# Substitutions at a nanobody interface with HmoA

The target is the heme-degrading monooxygenase HmoA from Streptosporangiales. The site spans a helical stretch, neighbouring strands and their connecting loops, and the binder is a 125-residue nanobody.

Target sequence: MSVRMMLFSFVDPEREQEFEAAFSKVRERVATMPGHIRDELLRLEGVSGSYVLISEWEKREQFTEWLESPAHDSMTAEMRPYFVRPSEMRFYSLRVPSSRG

Starting nanobody: DVQLVESGGGLVNPGGSLRLSCAASGRTSDIYATGWFRQAPGKEREFVVAILKHGFTMDAVSLEGRFTISRDNAKNTVYLQINSLRPEDTAVYYCASSLKKRFDRVYDPDYYDYWGQGTLVTVSS

Co-folded model of the target and the binder:
Amino acid sequence: MSVRMMLFSFVDPEREQEFEAAFSKVRERVATMPGHIRDELLRLEGVSGSYVLISEWEKREQFTEWLESPAHDSMTAEMRPYFVRPSEMRFYSLRVPSSRG
Amino acid sequence: DVQLVESGGGLVNPGGSLRLSCAASGRTSDIYATGWFRQAPGKEREFVVAILKHGFTMDAVSLEGRFTISRDNAKNTVYLQINSLRPEDTAVYYCASSLKKRFDRVYDPDYYDYWGQGTLVTVSS
Repeated sequence: MSVRMMLFSFVDPEREQEFEAAFSKVRERVATMPGHIRDELLRLEGVSGSYVLISEWEKREQFTEWLESPAHDSMTAEMRPYFVRPSEMRFYSLRVPSSRG
Repeated sequence: DVQLVESGGGLVNPGGSLRLSCAASGRTSDIYATGWFRQAPGKEREFVVAILKHGFTMDAVSLEGRFTISRDNAKNTVYLQINSLRPEDTAVYYCASSLKKRFDRVYDPDYYDYWGQGTLVTVSS
């Protein structure tokens, strides 16, 4: 069953568009990883700089292997300058999948 | 191989704030995760929050974001900022570390091999 990693992040409010562009480039690189399904970036309405990144993987172990690999830092480097504090990571299991597929 | 020393506990009024410190020595470059736990009288040791070597945090959701972890690598020190203190936050707070690359285990006290002595936080009623 697929898993969803949610990364709750706060970025410099003055640089949101740059961050979003950086996310798009990083997403292209991460999409090549085994077990990766999709990434989406959401901004909290009404709160500048507050985001959640939702990353979907076939298995948690595949995410873990990528996270701990030497490639992780190089693949995500473009996003990191925008974070102003530590991001919180949470994992969710998909219990009720979408009927639309 | 890793020694951890907590400090910053004390008596505080409800609604107040407190910052706890966890100073690490020894094999500090090998630490993968540092976590904070607390143990109230008569209760089991409870996970509060952890920070990973990558800088990601894993928080206990039930604590409503009142507990913030941060790290100063130059001082090999991890901090726990506790805001909006309540009487139920009264506990001995422990920092702990693990060298094992298992972020899925950070909630489990048995995952951590190195523990501090604890620091008491008392919130007056």

All structures and effects here come from comparing computer predictions, with nothing measured. Numbering runs sequentially along each chain, rather than by an antibody scheme. Each mutant is compared with its parent, the best design so far.

## p.Lys53Met and p.Phe103Ser

Lys53 in the binder's CDR2 only grazes target Glu68, while Phe103 in CDR3 rests against target Arg60, Phe63, Thr64, Leu67, Met89 and Phe91. If the binder takes on both substitutions, its engagement is predicted to be impaired.

Met53 has no lasting contact, and Ser103 makes just a backbone hydrogen bond to target Glu68. Losing the ring is a plausible cause, though the two effects aren't separated. The parent stays.

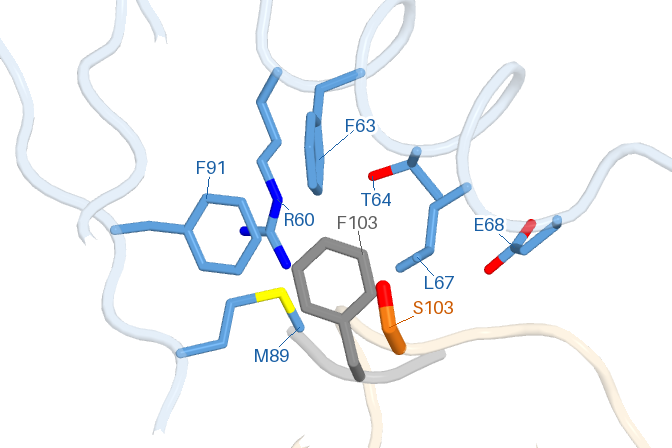
p.Phe103Ser near target Leu67, Met89 and Phe91, with the old side chain gray, the new one orange and target residues blue. The close-ups each come from a single predicted structure, whose polar contacts are dashed; only those that persist from model to model count as bonds in the text.

## p.Thr57Phe and p.Lys101Arg

Binder Thr57 pairs backbone to backbone with target Ser87 and Met89, and binder Lys101 leans on target Glu68. Swap in Phe and Arg, and the nanobody ends up a much stronger predicted binder.

Phe57 keeps the pairing and covers target Pro86, Ser87 and Glu88. Arg101 hydrogen-bonds to the target backbone at Glu68 and Ser69 and forms a salt bridge with Asp73. Either the ring's broad face or the guanidinium's extra donors could explain the gain. Both substitutions carry forward.

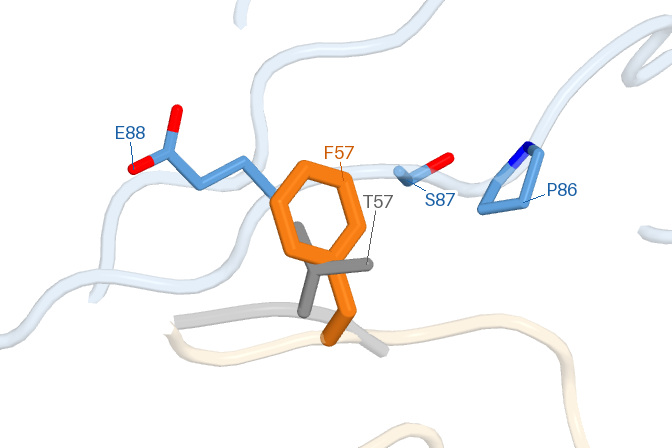
p.Thr57Phe beside target Pro86, Ser87 and Glu88.

## p.Phe57Asn

Here a small amide replaces the binder ring lying across target Pro86 to Glu88. Binding drops sharply, per the model.

Asn57 still touches target Glu88 and pairs with Ser87, but loses the Pro86 packing and the Met89 backbone bond. The ring probably both buries surface and steadies the pairing. Phe57 stays.

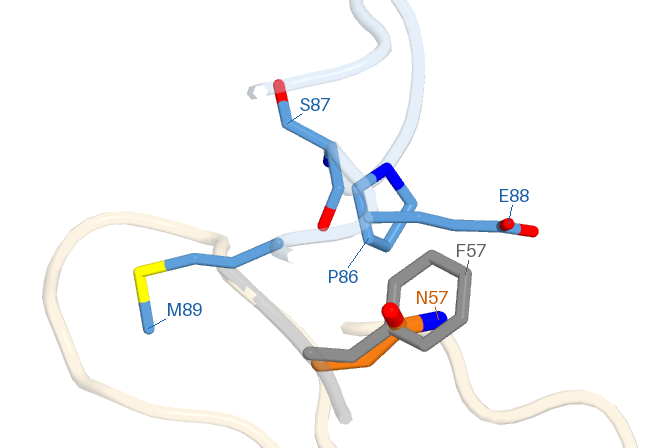
p.Phe57Asn with target Pro86 through Met89.

## p.Phe56Tyr

Binder Phe56 sits among target Leu7, Leu67, His72 and Met89. With tyrosine there, computed binding comes out stronger than the parent's.

Tyr56 keeps those neighbours and also reaches target Arg80. The hydroxyl plausibly suits the polar rim of this greasy patch, although no hydrogen bond from it appears. This mutant becomes the parent.

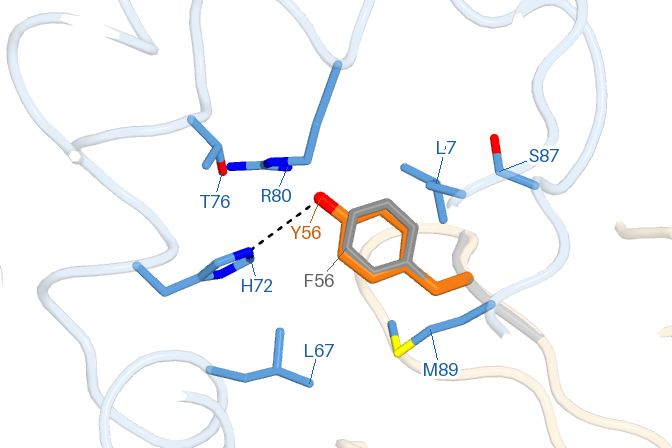
p.Phe56Tyr among target Leu7, Leu67, His72, Arg80 and Met89.

## p.His54Ile and p.Asp59Phe

Binder His54 touches target His72 and Arg80 and hydrogen-bonds to Asp73. Binder Asp59 lies near another negative charge, target Glu88. The modelled outcome of replacing both is a more stable complex.

Ile54 keeps only the Arg80 contact, and Phe59 hardly reaches Glu88. Nearby, binder Leu52, Tyr56 and Met58 pick up target Leu67, Phe83 and Phe91 respectively, while binder Lys53 loses a salt bridge to Asp73. Repacking or relief of charge repulsion could be responsible. Both substitutions are kept.

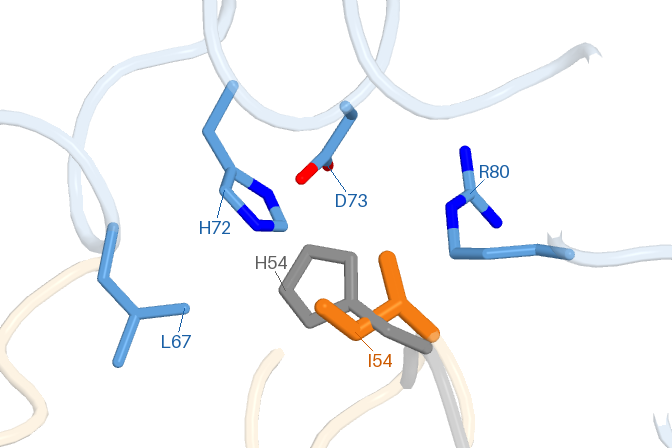
p.His54Ile near target Leu67, His72, Asp73 and Arg80.

## p.Phe103Val

Binder Phe103 now contacts target Leu67, Glu68, Met89 and Phe91. With the change to valine, the predicted interaction is undermined.

Val103 retains Leu67 and Glu68, including a backbone bond to the latter, but misses Met89 and Phe91. Hydrophobicity apparently isn't enough without the reach. Phe103 stays.

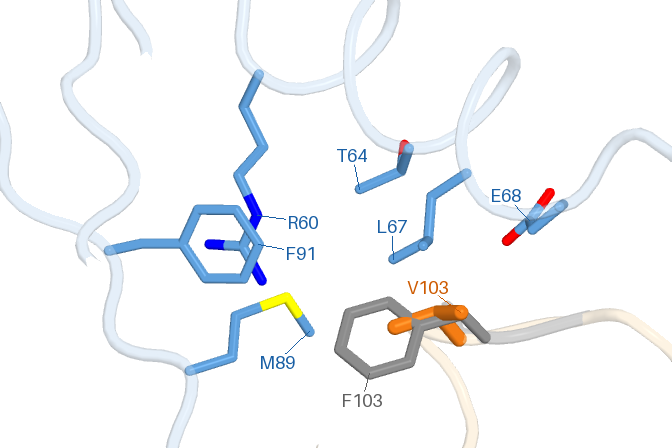
p.Phe103Val facing target Leu67, Glu68, Met89 and Phe91.

## p.Tyr56Phe and p.Phe57Ile

Binder Tyr56 touches target Leu7, Arg80, Phe83, Ser87 and Met89, and its neighbour Phe57 covers target Pro86 to Glu88. If the binder takes on this pair, engagement is expected to be greatly impaired.

Phe56 gains target Leu67 but loses Arg80, Phe83 and Ser87. Ile57 keeps the backbone pairing but loses Glu88. Thinner packing at either position may contribute, and neither substitution is kept.

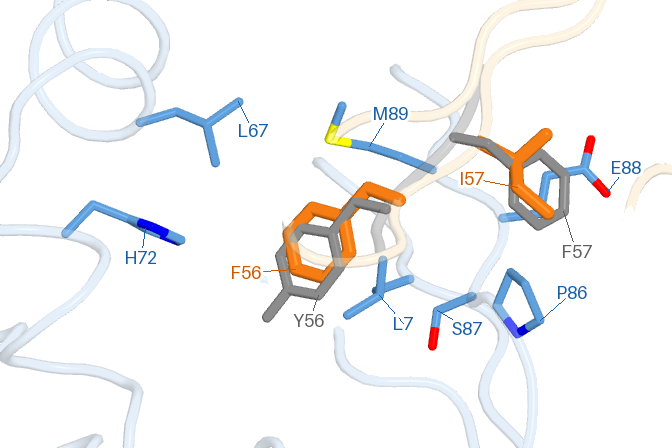
p.Tyr56Phe and p.Phe57Ile with target Leu7, Leu67 and Pro86 through Met89.

## p.Ile54His and p.Arg102Gly

Binder Ile54 rests on target Arg80, while binder Arg102 only brushes target Glu68. Swap in His and Gly, and the mutant ends up a far weaker binder in the prediction.

His54 regains target His72 and Asp73, but binder Tyr56 loses target Arg80 and Phe83. That trade may be unfavourable, or glycine may loosen CDR3. The parent stands.

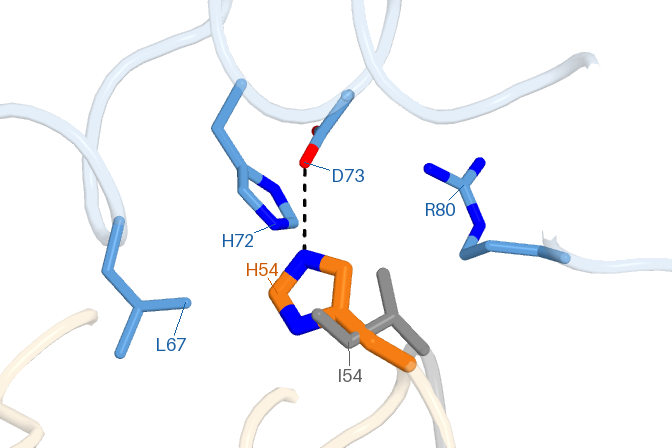
p.Ile54His beside target Leu67, His72, Asp73 and Arg80.

## p.Gly55Leu and p.Arg101Met

Binder Gly55 pairs with the backbone of target Ser87, and binder Arg101 bonds to target Glu68, Ser69 and Asp73. Try Leu and Met, and modelled binding drops steeply.

Leu55 keeps its backbone bond and touches target Pro86. Met101 merely lies against Glu68. The lost polar network is a likely cost, though replacing glycine could also strain CDR2. Both are discarded.

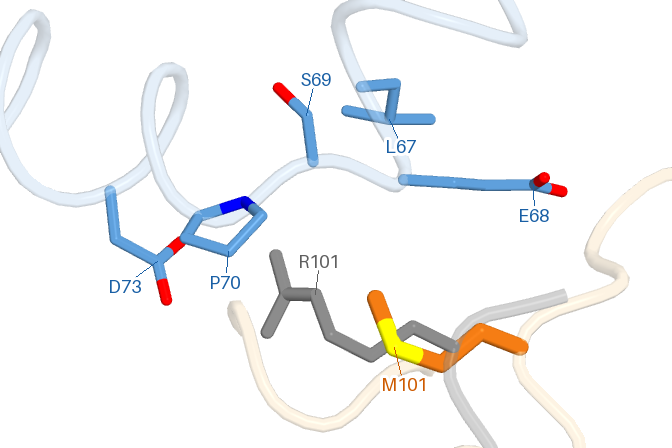
p.Arg101Met near target Glu68, Ser69 and Asp73.

## p.Tyr56Arg and p.Phe57Leu

Together, these two binder rings cover target Leu7, Arg80, Phe83 and Pro86 to Met89. With Arg and Leu instead, predicted binding comes out much weaker than the parent's.

The nanobody docks differently: Arg56 bonds to target His72, Asp73 and the Leu67 backbone, while Leu57 finds no consistent partner. This suggests the rings help set the orientation, and the parent keeps them.

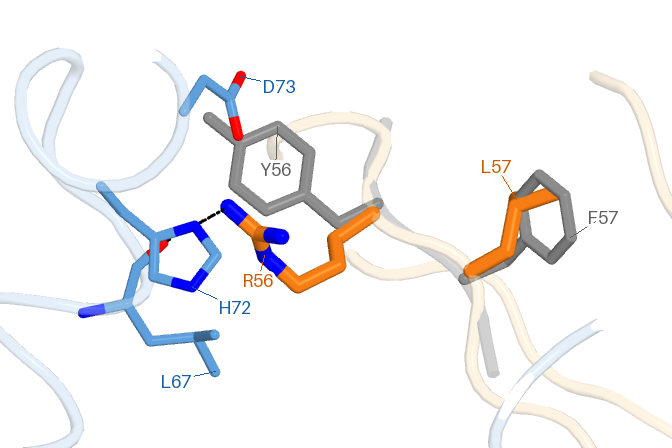
p.Tyr56Arg and p.Phe57Leu near target Leu67, His72 and Asp73, with the old binder overlaid on the new pose.

## p.Asp104Ala

Binder Asp104 in CDR3 makes a backbone hydrogen bond to target Glu68, despite their like charges. The substitution leaves the complex's computed stability about unchanged.

Ala104 makes the same bond, so the acidic side chain seems dispensable, and removing the repulsion brings no evident benefit. The parent retains Asp104.

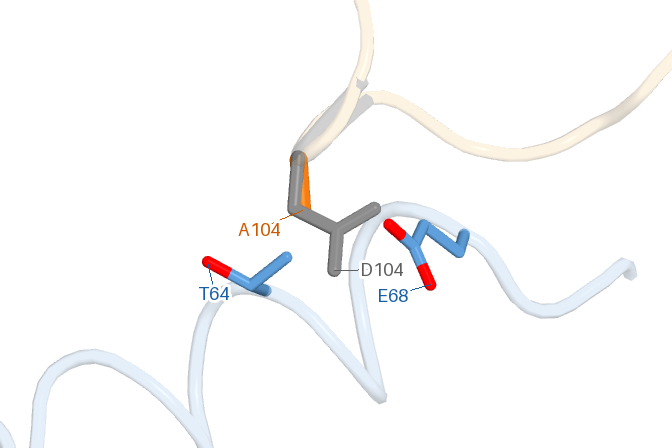
p.Asp104Ala beside target Thr64 and Glu68.

## p.Tyr56Phe and p.Arg101Lys

Binder Tyr56 reaches target Arg80 from its hydrophobic patch, and binder Arg101 links the target's Glu68 and Ser69 backbone to Asp73. Owing to these two substitutions, the modelled interaction is undermined.

Phe56 loses Arg80. Lys101 preserves the salt bridge but not the bonds to the backbone. The earlier tyrosine result points the same way, so lysine's share is uncertain. Neither is adopted.

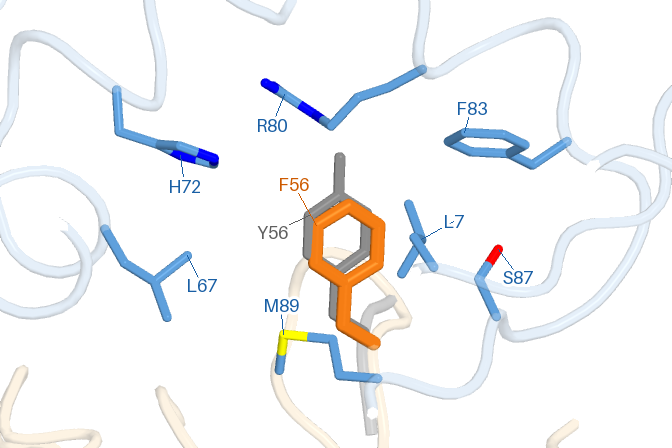
p.Tyr56Phe among target Leu7, Arg80, Phe83, Ser87 and Met89.

## p.Gly55Glu and p.Tyr56Leu

Binder Gly55 bonds to target Ser87, next to the Tyr56 ring spanning target Leu7, Arg80, Phe83, Ser87 and Met89. If the binder takes on Glu and Leu, predicted engagement is severely impaired.

Glu55 keeps the backbone bond and adds target Pro86, but Leu56 touches only Met89. Leucine probably underfills the patch, though glutamate may carry its own cost. The parent is unchanged.

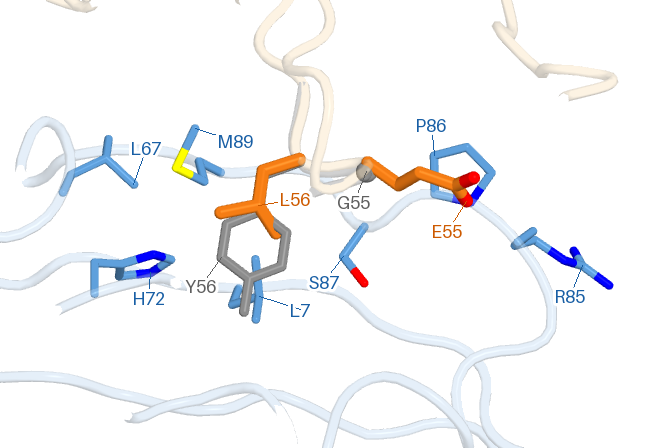
p.Gly55Glu and p.Tyr56Leu with target Leu7, Pro86, Ser87 and Met89.

## p.Tyr32Gln and p.Ile51Trp

Binder Tyr32 in CDR1 skims target Leu67 and Glu68, and Ile51 in CDR2 meets target Pro86. Swap in Gln and Trp, and the model gives a much weaker binder.

Gln32 makes no stable contact, while Trp51 still meets Pro86. Binder Ile54 and Tyr56 both leave target Arg80, hinting at a shifted loop, but the direct contacts don't explain the loss. Neither carries forward.

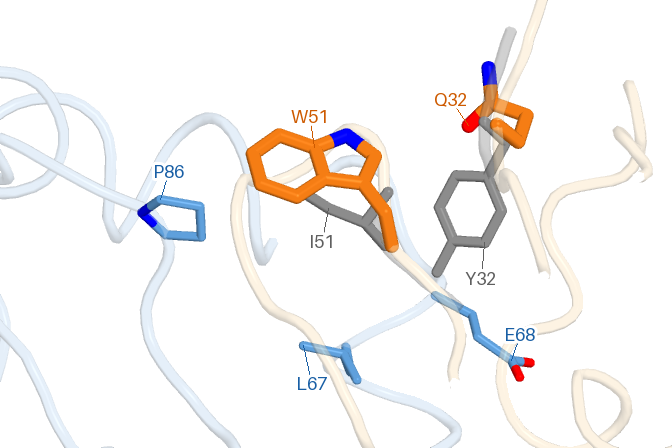
p.Tyr32Gln and p.Ile51Trp near target Leu67, Glu68 and Pro86.

## p.Ile54His and p.Phe57Thr

Binder Ile54 contacts target Arg80, and binder Phe57 lies over target Pro86 to Glu88. Restore the starting residues, and binding drops heavily, per the model.

His54 bonds to target Asp73, and Thr57 keeps the backbone pairing without the ring's packing. The added polar contacts seem a poor exchange for buried surface, consistent with the Asn57 mutant. The parent stays.

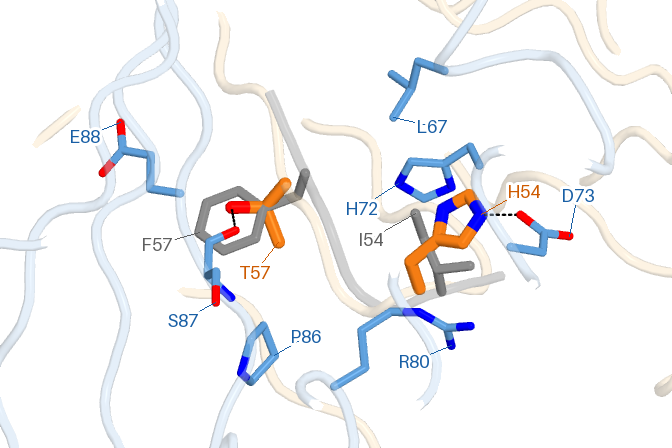
p.Ile54His and p.Phe57Thr with target His72, Asp73, Arg80 and Pro86 through Glu88.

## p.Arg101Lys and p.Arg102Asn

Binder Arg101 engages target Glu68, Ser69 and Asp73, whereas its neighbour Arg102 scarcely meets Glu68. With Lys and Asn, computed binding comes out weaker than the parent's.

Both new residues make only glancing contact. Losing Arg101's network is a reasonable explanation, although Asn102 may contribute. Neither is kept.

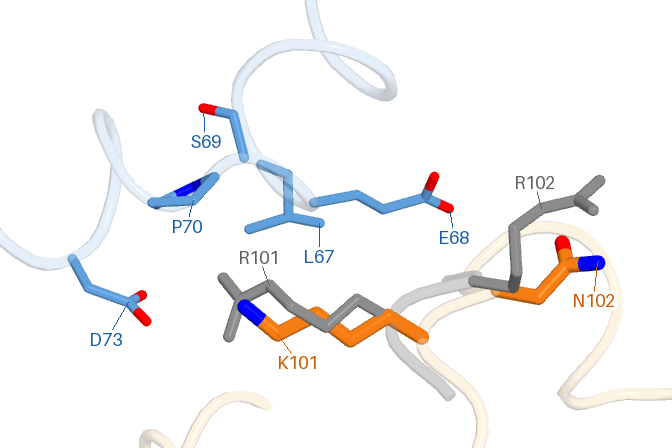
p.Arg101Lys and p.Arg102Asn near target Glu68, Ser69 and Asp73.

## The resulting design and what HmoA wants

The best design carries p.His54Ile, p.Phe56Tyr, p.Thr57Phe, p.Asp59Phe and p.Lys101Arg. It is predicted to bind far better than the start, with a confidently modelled interface.

Final nanobody: DVQLVESGGGLVNPGGSLRLSCAASGRTSDIYATGWFRQAPGKEREFVVAILKIGYFMFAVSLEGRFTISRDNAKNTVYLQINSLRPEDTAVYYCASSLKRRFDRVYDPDYYDYWGQGTLVTVSS

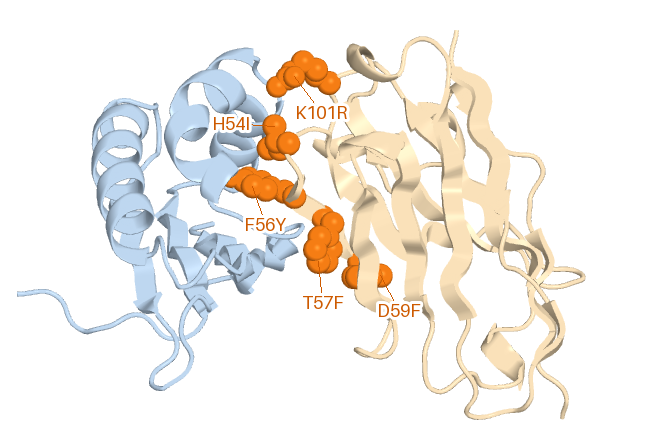
The whole final complex, with the target pale blue, the binder pale orange and side chains that differ from the start as orange spheres.

The predictions favor three binder aromatics, each supported by a single substitution. Tyr56 fills the patch around target Leu7, Arg80 and Met89. Phe57 covers target Pro86 to Glu88 while its backbone pairs with the strand. Phe103 reaches from target Leu67 to Met89 and Phe91.

They also favor designs with binder Arg101 facing target Asp73 and the nearby backbone, Ile54 against target Arg80, and Gly55 left intact, though this evidence comes only from paired substitutions. Binder Phe59's contribution is unresolved, and position 104 tolerates alanine.

On these predictions, avoid replacing the three rings with aliphatic or non-aromatic polar side chains, and be wary of new hydrogen bonds or salt bridges that come at the expense of CDR2 packing.